Ranking antibody variants against a Bosea protein

The target is the glycosyl hydrolase family 30 beta sandwich domain-containing protein from Bosea.

Target sequence: MLTGNGYLNLRDGSRTEVAYQFAADYDDHRAGYLLFDTAAFDDSSFCHRLTLDCDDGTCVVVVVMNHSDKHLAVTGRVLAPPVEVA

Starting antibody Fv, numbered sequentially along each chain: VH: QVQLQESGAGLVKPSETLSLTCGVAGGSISGQLWSWIRQPPGKGLEWIGEIGFKGFAFYNPSLKSRVTISVDTSKSQFSLKLSSVTAADTAVYYCARVSFDDFGFESLAYWGQGTLVTVSS VL: DIQMTQSPSILSASVGDRVTITCRASQSVYNLLAWYQQKPGKAPTLVIYDATKLQSGVPSRFSGTESGTEFTLTISSLQPDDFATYYCQQGFDTPLTFGQGTKLEIK

Co-folded model of the target and the binder:
Amino acid sequence: MLTGNGYLNLRDGSRTEVAYQFAADYDDHRAGYLLFDTAAFDDSSFCHRLTLDCDDGTCVVVVVMNHSDKHLAVTGRVLAPPVEVA
Amino acid sequence: QVQLQESGAGLVKPSETLSLTCGVAGGSISGQLWSWIRQPPGKGLEWIGEIGFKGFAFYNPSLKSRVTISVDTSKSQFSLKLSSVTAADTAVYYCARVSFDDFGFESLAYWGQGTLVTVSS
Amino acid sequence: DIQMTQSPSILSASVGDRVTITCRASQSVYNLLAWYQQKPGKAPTLVIYDATKLQSGVPSRFSGTESGTEFTLTISSLQPDDFATYYCQQGFDTPLTFGQGTKLEIK
């Protein structure tokens, strides 16, 4: 399981901090949960593909499969390698 | 195995609305993404749009003003409406399931057999 | 919109030939590229996904490569069943877009 923090860019153009928990994290595949107060947003903000900017510099494109008031269940792919820290 | 079948009128008059339905068998329609693609005779493929999460749809900007895609989970169907058609809308129309897992990302692993819709007066 | 440009538009070849079809994206699509085969009167079928991975049931003579924004589909020894039209398709951004197609014909 891969965990961390990042920013989710929503369909309405807003950006929110999330914690992520990816159970599938082999190669460029990611599947798991984005944890945040989803009830603060309209469901239309989660439609279709979204981008997650992880704090480690990784960018993940995700599709929302399901949600609750506290999480999005997502599947996705890594688009960019992590930014190296000097 | 998921099976998809297009149905609807094969002939539509200019300025009217093209309406198609895709029946989904052998799998759940909920929790998946569904797409319509068209192909004019002898020409290439054009993505029309897709529908998924909470019934939200995304459309090709070239068609967005005229297209509606919807899902009916109780009937295991999703549909296409294209308004104000012209001869340029004559094509084979395909429905498909969009992949987001083992068969790629935004790839189309399952297609219907296609249905020709002719726009003619 | 991301444009996908295929070459050649028409390819004449004989059974047993090695053939290569090229697809170029107008910007990076990473490995989010698929190849489809379409026979006349039939729906397209997925051949390659993620630029290089064979779909289940596809013969091993089919392969895909990726280099930057250039993608190739290669058939190492052409069989009679392989004469068809081939399309690439990017899955990185909406609208999803296809190449214009390559018709592979018997010489």

All structures and effects described here come from computation, not from experiment.

Round 1. The light-chain edit Y30->W, in CDR-L1, is predicted to be deleterious. The tyrosine rests against target L79, whereas the tryptophan variant cannot be placed reliably on the target. The larger ring may fit poorly, but the cause is uncertain. The starting antibody remains the working design.

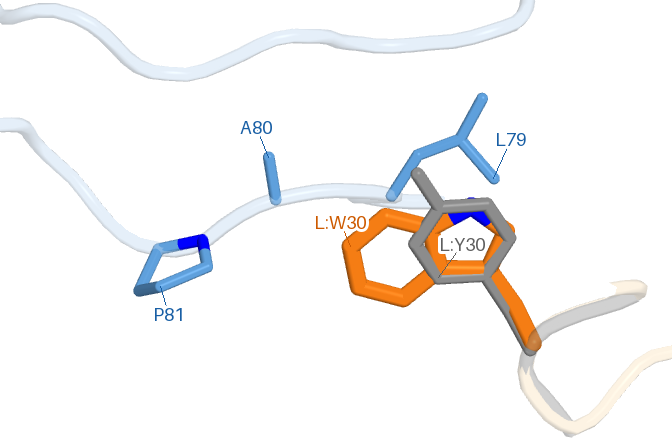
Light-chain Y30->W, overlaid on the earlier pose near target L79, A80 and P81, with the old side chain gray, the new one orange and target residues blue. These views use one predicted model apiece and draw its polar contacts as dashes; the text goes by what most predictions agree on, which may be fewer bonds.

Round 2. With the heavy-chain edit F58->V, in CDR-H2, predicted affinity is higher. Phenylalanine contacts target R11, C47 and H48, while valine keeps only H48. Lost contacts do not explain a gain, though a compact side chain may sit more easily beside this loop. V58 enters the working design.

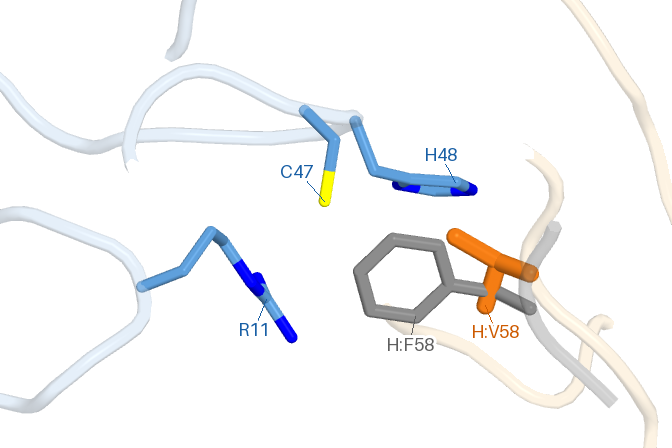
Heavy-chain F58->V beside target R11, C47 and H48.

Round 3. The heavy-chain F105->V variant, edited in CDR-H3, is expected to be a weaker binder. The phenyl ring lies across target strand residues V61, V63, G76 and R77. Valine reaches only R77, and heavy-chain L33 also loses target V63. Valine is hydrophobic but probably too short to cover this surface, and F105 stays.

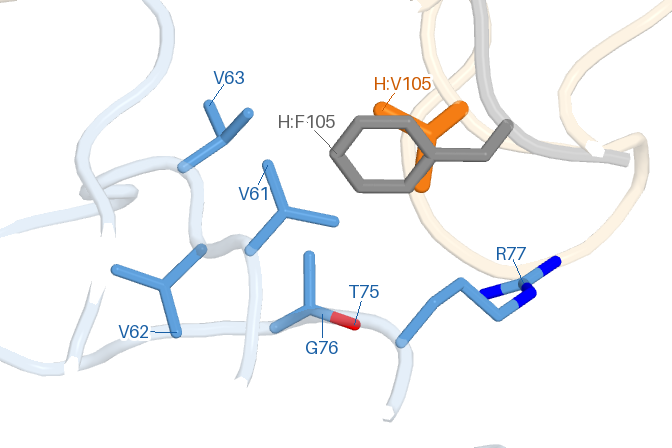
Heavy-chain F105->V with target V61 to V63 and T75 to R77.

Round 4. Heavy-chain F105->S lowers predicted affinity. Small, polar serine holds no lasting contact with the patch the ring covers. Elsewhere, heavy-chain K54 trades its packing against target D43 and H67 for a hydrogen bond to H67, but such adjustments apparently cannot replace the ring. The edit is dropped.

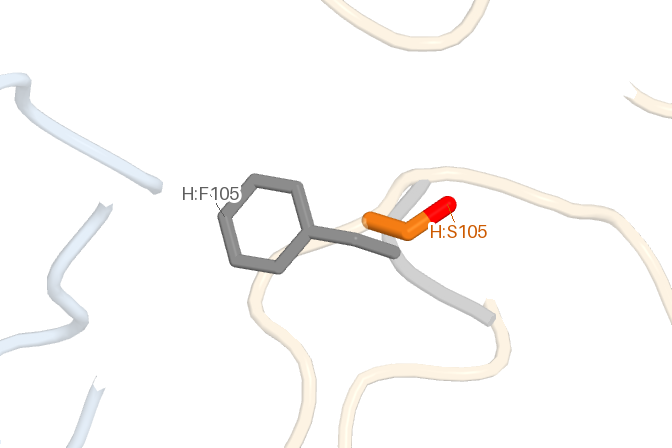
Heavy-chain F105->S, with the earlier binder overlaid on the new pose.

Round 5. Heavy-chain K54->F, in CDR-H2, is predicted to be neutral. Lysine forms a salt bridge with target D43; phenylalanine gives this up and lies against target F46, V64 and H67. Neighbouring heavy-chain F53 loses F46 and V64, so the new ring seems largely to take over existing contacts. K54 stays.

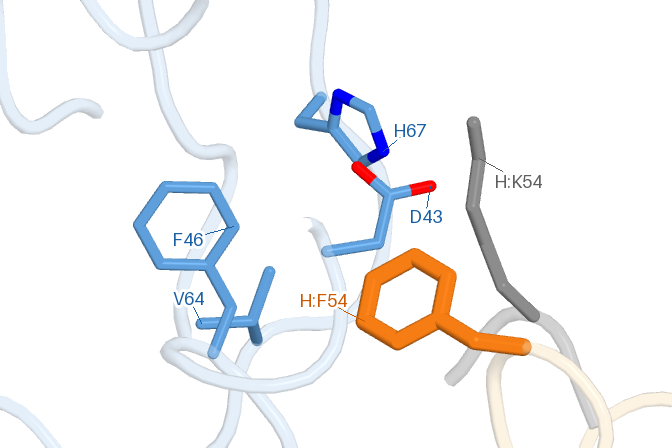
Heavy-chain K54->F among target D43, F46, V64 and H67.

Round 6. After light-chain L32->T, in CDR-L1, predicted affinity is much lower. Leucine only grazes target V61, R77 and L79, and the variant has no dependable bound model. Such faint contacts do not explain so large a loss, although leucine might support the surrounding loops. L32 is kept.

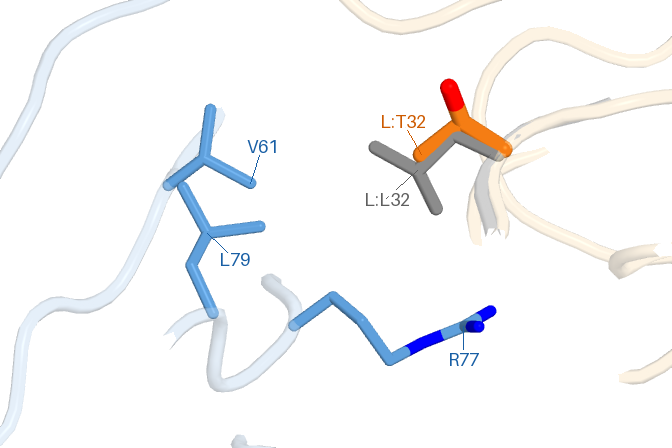
Light-chain L32->T, overlaid on the earlier pose near target V61, R77 and L79.

Round 7. Heavy-chain F53->M, in CDR-H2, is expected to give a weaker binder. The ring fits between target helix residue F46 and the strand from V64 to H67, while methionine merely brushes M65 and N66. A flat, rigid side chain probably fills this space better than a flexible one. F53 remains.

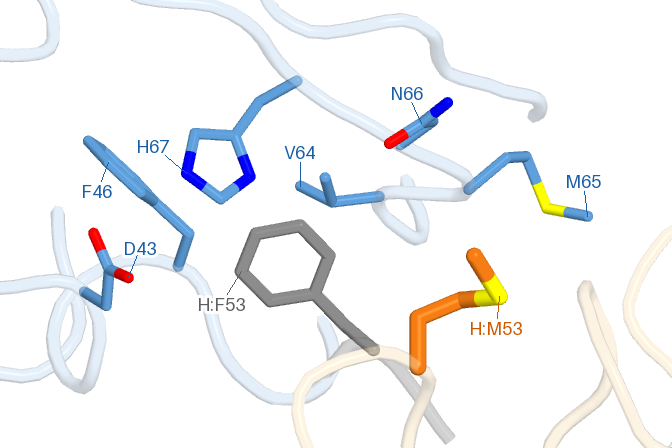
Heavy-chain F53->M with target D43, F46 and V64 to H67.

Round 8. Heavy-chain F105->W leaves predicted affinity about the same. Tryptophan preserves the phenylalanine's contacts and adds target V62 and T75, while heavy-chain F100 loses target M65 and T75 and picks up V63. The patch appears to accept a larger aromatic ring, with gains and losses cancelling. The working design keeps F105.

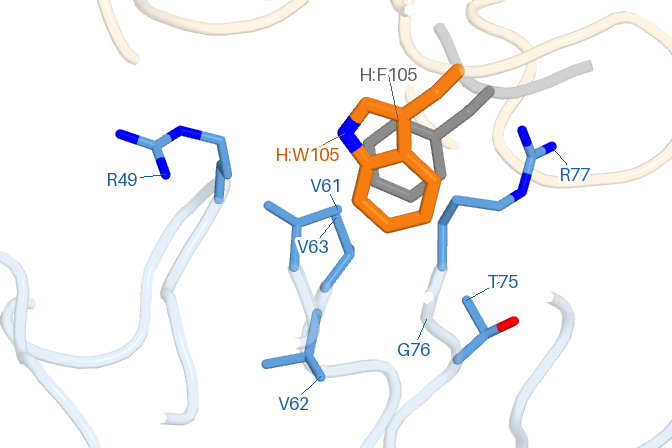
Heavy-chain F105->W with target R49, V61 to V63 and T75 to R77.

Round 9. Light-chain F92->L, in CDR-L3, is predicted to be neutral. Both residues touch target L79 and hydrogen-bond to target R49 through their backbone, which needs no ring. Among the nearby shifts, the salt bridge to R49 passes from light-chain D93 to heavy-chain E106. The edit is not carried forward.

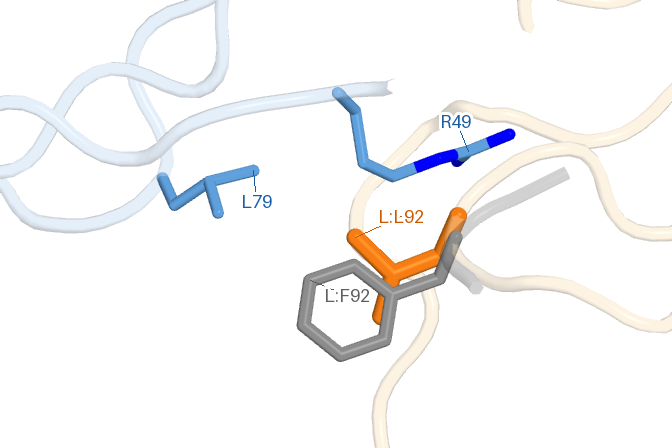
Light-chain F92->L beside target R49 and L79.

Round 10. The heavy-chain L33->Y variant, edited in CDR-H1, is expected to be a stronger binder. Leucine offers only a nonpolar contact with target V63. Tyrosine lies against target M65 and hydrogen-bonds to the backbone of V64, while the backbone of heavy-chain G104 gains a bond to target R77. Satisfying a polar backbone group on the target strand plausibly helps. Y33 joins the working design.

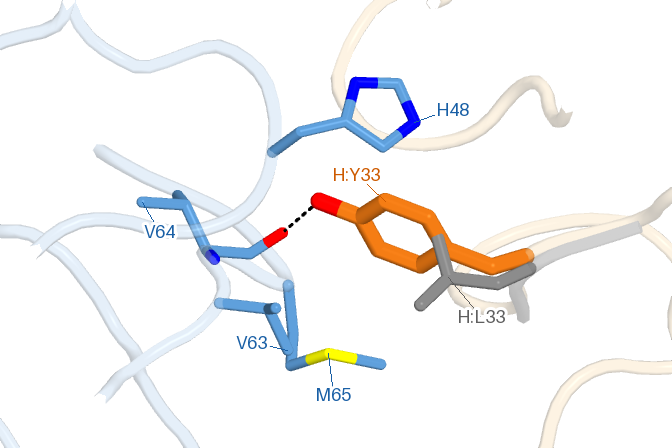
Heavy-chain L33->Y with target H48, V63, V64 and M65.

Round 11. Heavy-chain A57->Y, in CDR-H2, is predicted to be deleterious. Alanine hardly reaches target H48, and tyrosine only skims target C47. The cost may be indirect: although some contacts form elsewhere, heavy-chain G104 loses its bond to target R77, and heavy-chain K54 its packing against target D43. A57 stays.

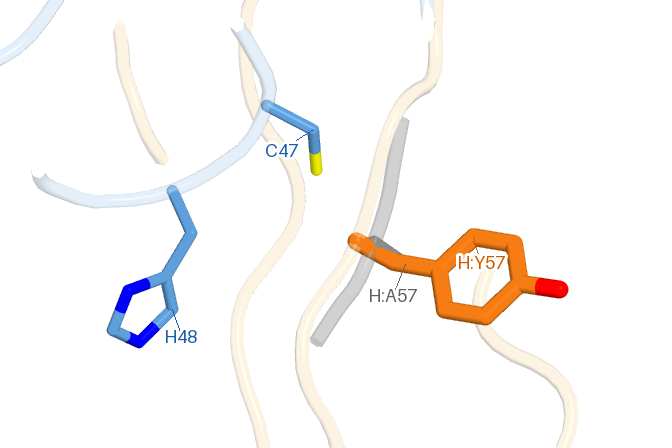
Heavy-chain A57->Y near target C47 and H48.

Round 12. With heavy-chain K54->Q, predicted affinity is essentially unchanged. Glutamine keeps the contact with target H67 but, being uncharged, loses the salt bridge to target D43. Together with round 5, this suggests that the bridge contributes little overall. The working design retains K54.

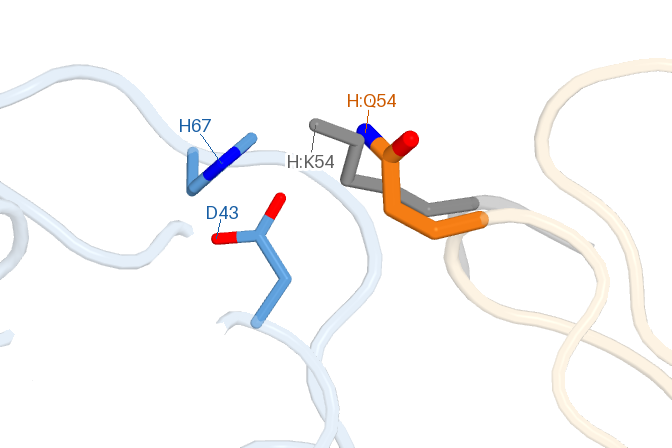
Heavy-chain K54->Q beside target D43 and H67.

Round 13. Heavy-chain E50->Y in CDR-H2 and heavy-chain D101->E in CDR-H3 are together predicted to be beneficial. E50 has no stable contact in the working design, and Y50 lightly touches target C47 and R49. The longer E101 keeps the aspartate's backbone bond to target R77 and reaches target T75, adding packing and a hydrogen bond. Light-chain D93 also gains a salt bridge with target R11. Neither edit is tested alone, so the credit cannot be divided, and both are carried forward.

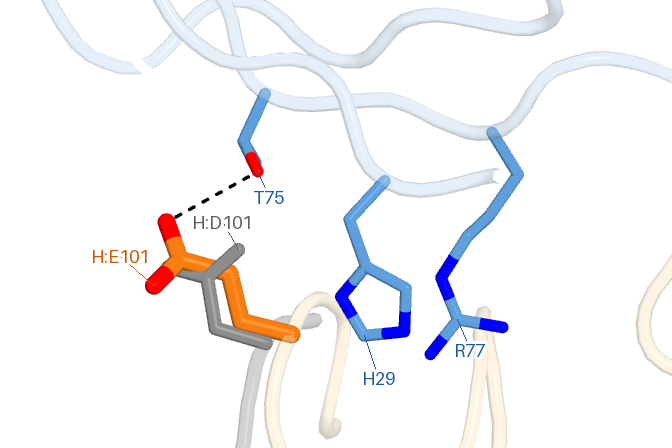
Heavy-chain D101->E with target H29, T75 and R77.

Round 14. The light-chain Y30->M variant is expected to be a much weaker binder. Methionine touches target L79 just as tyrosine does, so the local contact does not explain the drop. Farther away, heavy-chain E101 loses packing against target T75, and light-chain F92 against target V61. Taken with round 1, this may mean that tyrosine's particular shape helps seat the antibody. Y30 stays.

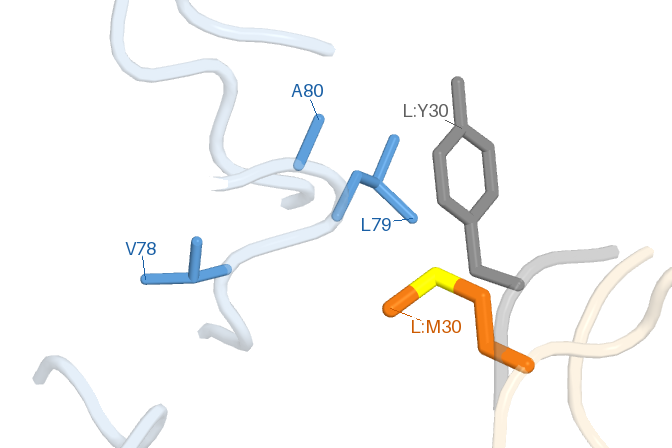
Light-chain Y30->M near target V78, L79 and A80.

Round 15. Heavy-chain F105->I is predicted to be strongly deleterious. In the working design the ring now contacts target R49, V61, V62 and R77, whereas isoleucine meets only G76 and R77. Light-chain K53 also ends up near target R77, bringing positive charges together. The variants at position 105 suggest that a broad aromatic face matters more than hydrophobicity alone. F105 is retained.

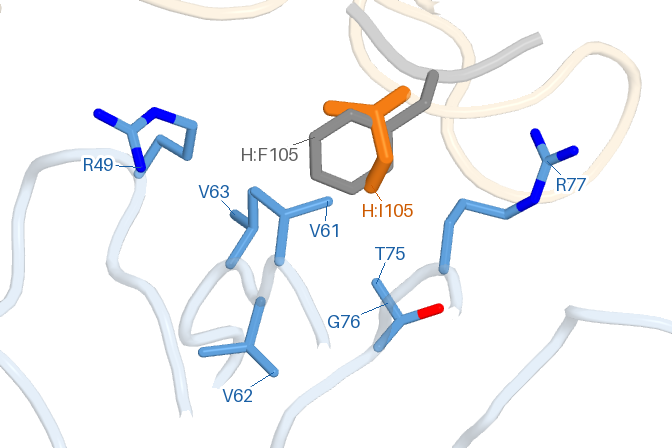
Heavy-chain F105->I with target R49, V61 to V63 and T75 to R77.

Round 16. For heavy-chain E106->Y, in CDR-H3, predicted affinity is higher. Despite its complementary charge, glutamate scarcely meets target R49. Tyrosine rests against target R49 and V63 and hydrogen-bonds to the R49 backbone, while heavy-chain Y50 gains a bond to the backbone of target C47, and light-chain N31 one to target D28. A ring tipped with a hydroxyl seems to suit this partly polar surface. Y106 is adopted.

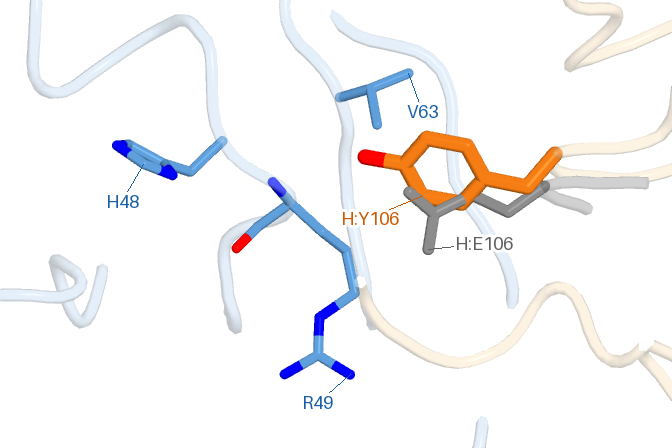
Heavy-chain E106->Y beside target H48, R49 and V63.

The best design overall carries heavy-chain L33->Y, E50->Y, F58->V, D101->E and E106->Y. It is expected to be a much stronger binder than the starting antibody, and its interface is modelled with confidence.

Final sequence: VH: QVQLQESGAGLVKPSETLSLTCGVAGGSISGQYWSWIRQPPGKGLEWIGYIGFKGFAVYNPSLKSRVTISVDTSKSQFSLKLSSVTAADTAVYYCARVSFEDFGFYSLAYWGQGTLVTVSS VL: DIQMTQSPSILSASVGDRVTITCRASQSVYNLLAWYQQKPGKAPTLVIYDATKLQSGVPSRFSGTESGTEFTLTISSLQPDDFATYYCQQGFDTPLTFGQGTKLEIK

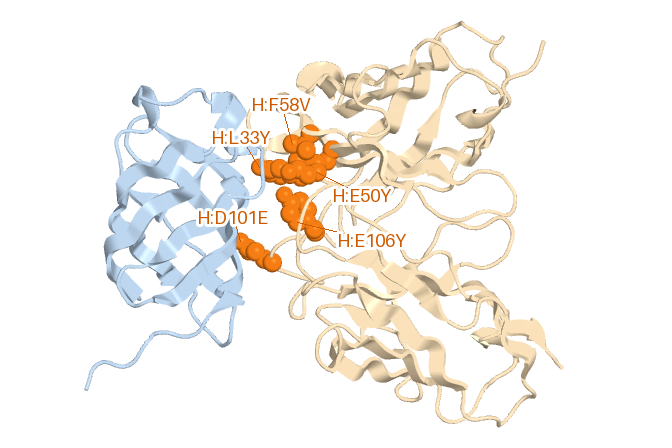
The final complex, with the target pale blue, the binder pale orange and side chains that differ from the start as orange spheres.

Against this target, the predictions favor aromatic side chains at the heart of the interface. Heavy-chain F53 fits between the target's F46 helix and V64 strand, and heavy-chain position 105 covers the surface around target V61, V63 and R77 with either phenylalanine or tryptophan. They also favor tyrosines that hydrogen-bond to the target backbone, at heavy-chain positions 33 and 106, along with the heavy-chain pair Y50 and E101 and a compact valine at heavy-chain position 58. Light-chain Y30 and L32, near target L79 and R77, are best preserved.

Heavy-chain position 54 is predicted to tolerate phenylalanine or glutamine, and light-chain position 92 leucine. The edits to avoid, by these predictions, are non-aromatic replacements at heavy-chain positions 53 and 105, a bulky tyrosine at heavy-chain position 57, tryptophan or methionine at light-chain position 30, and threonine at light-chain position 32.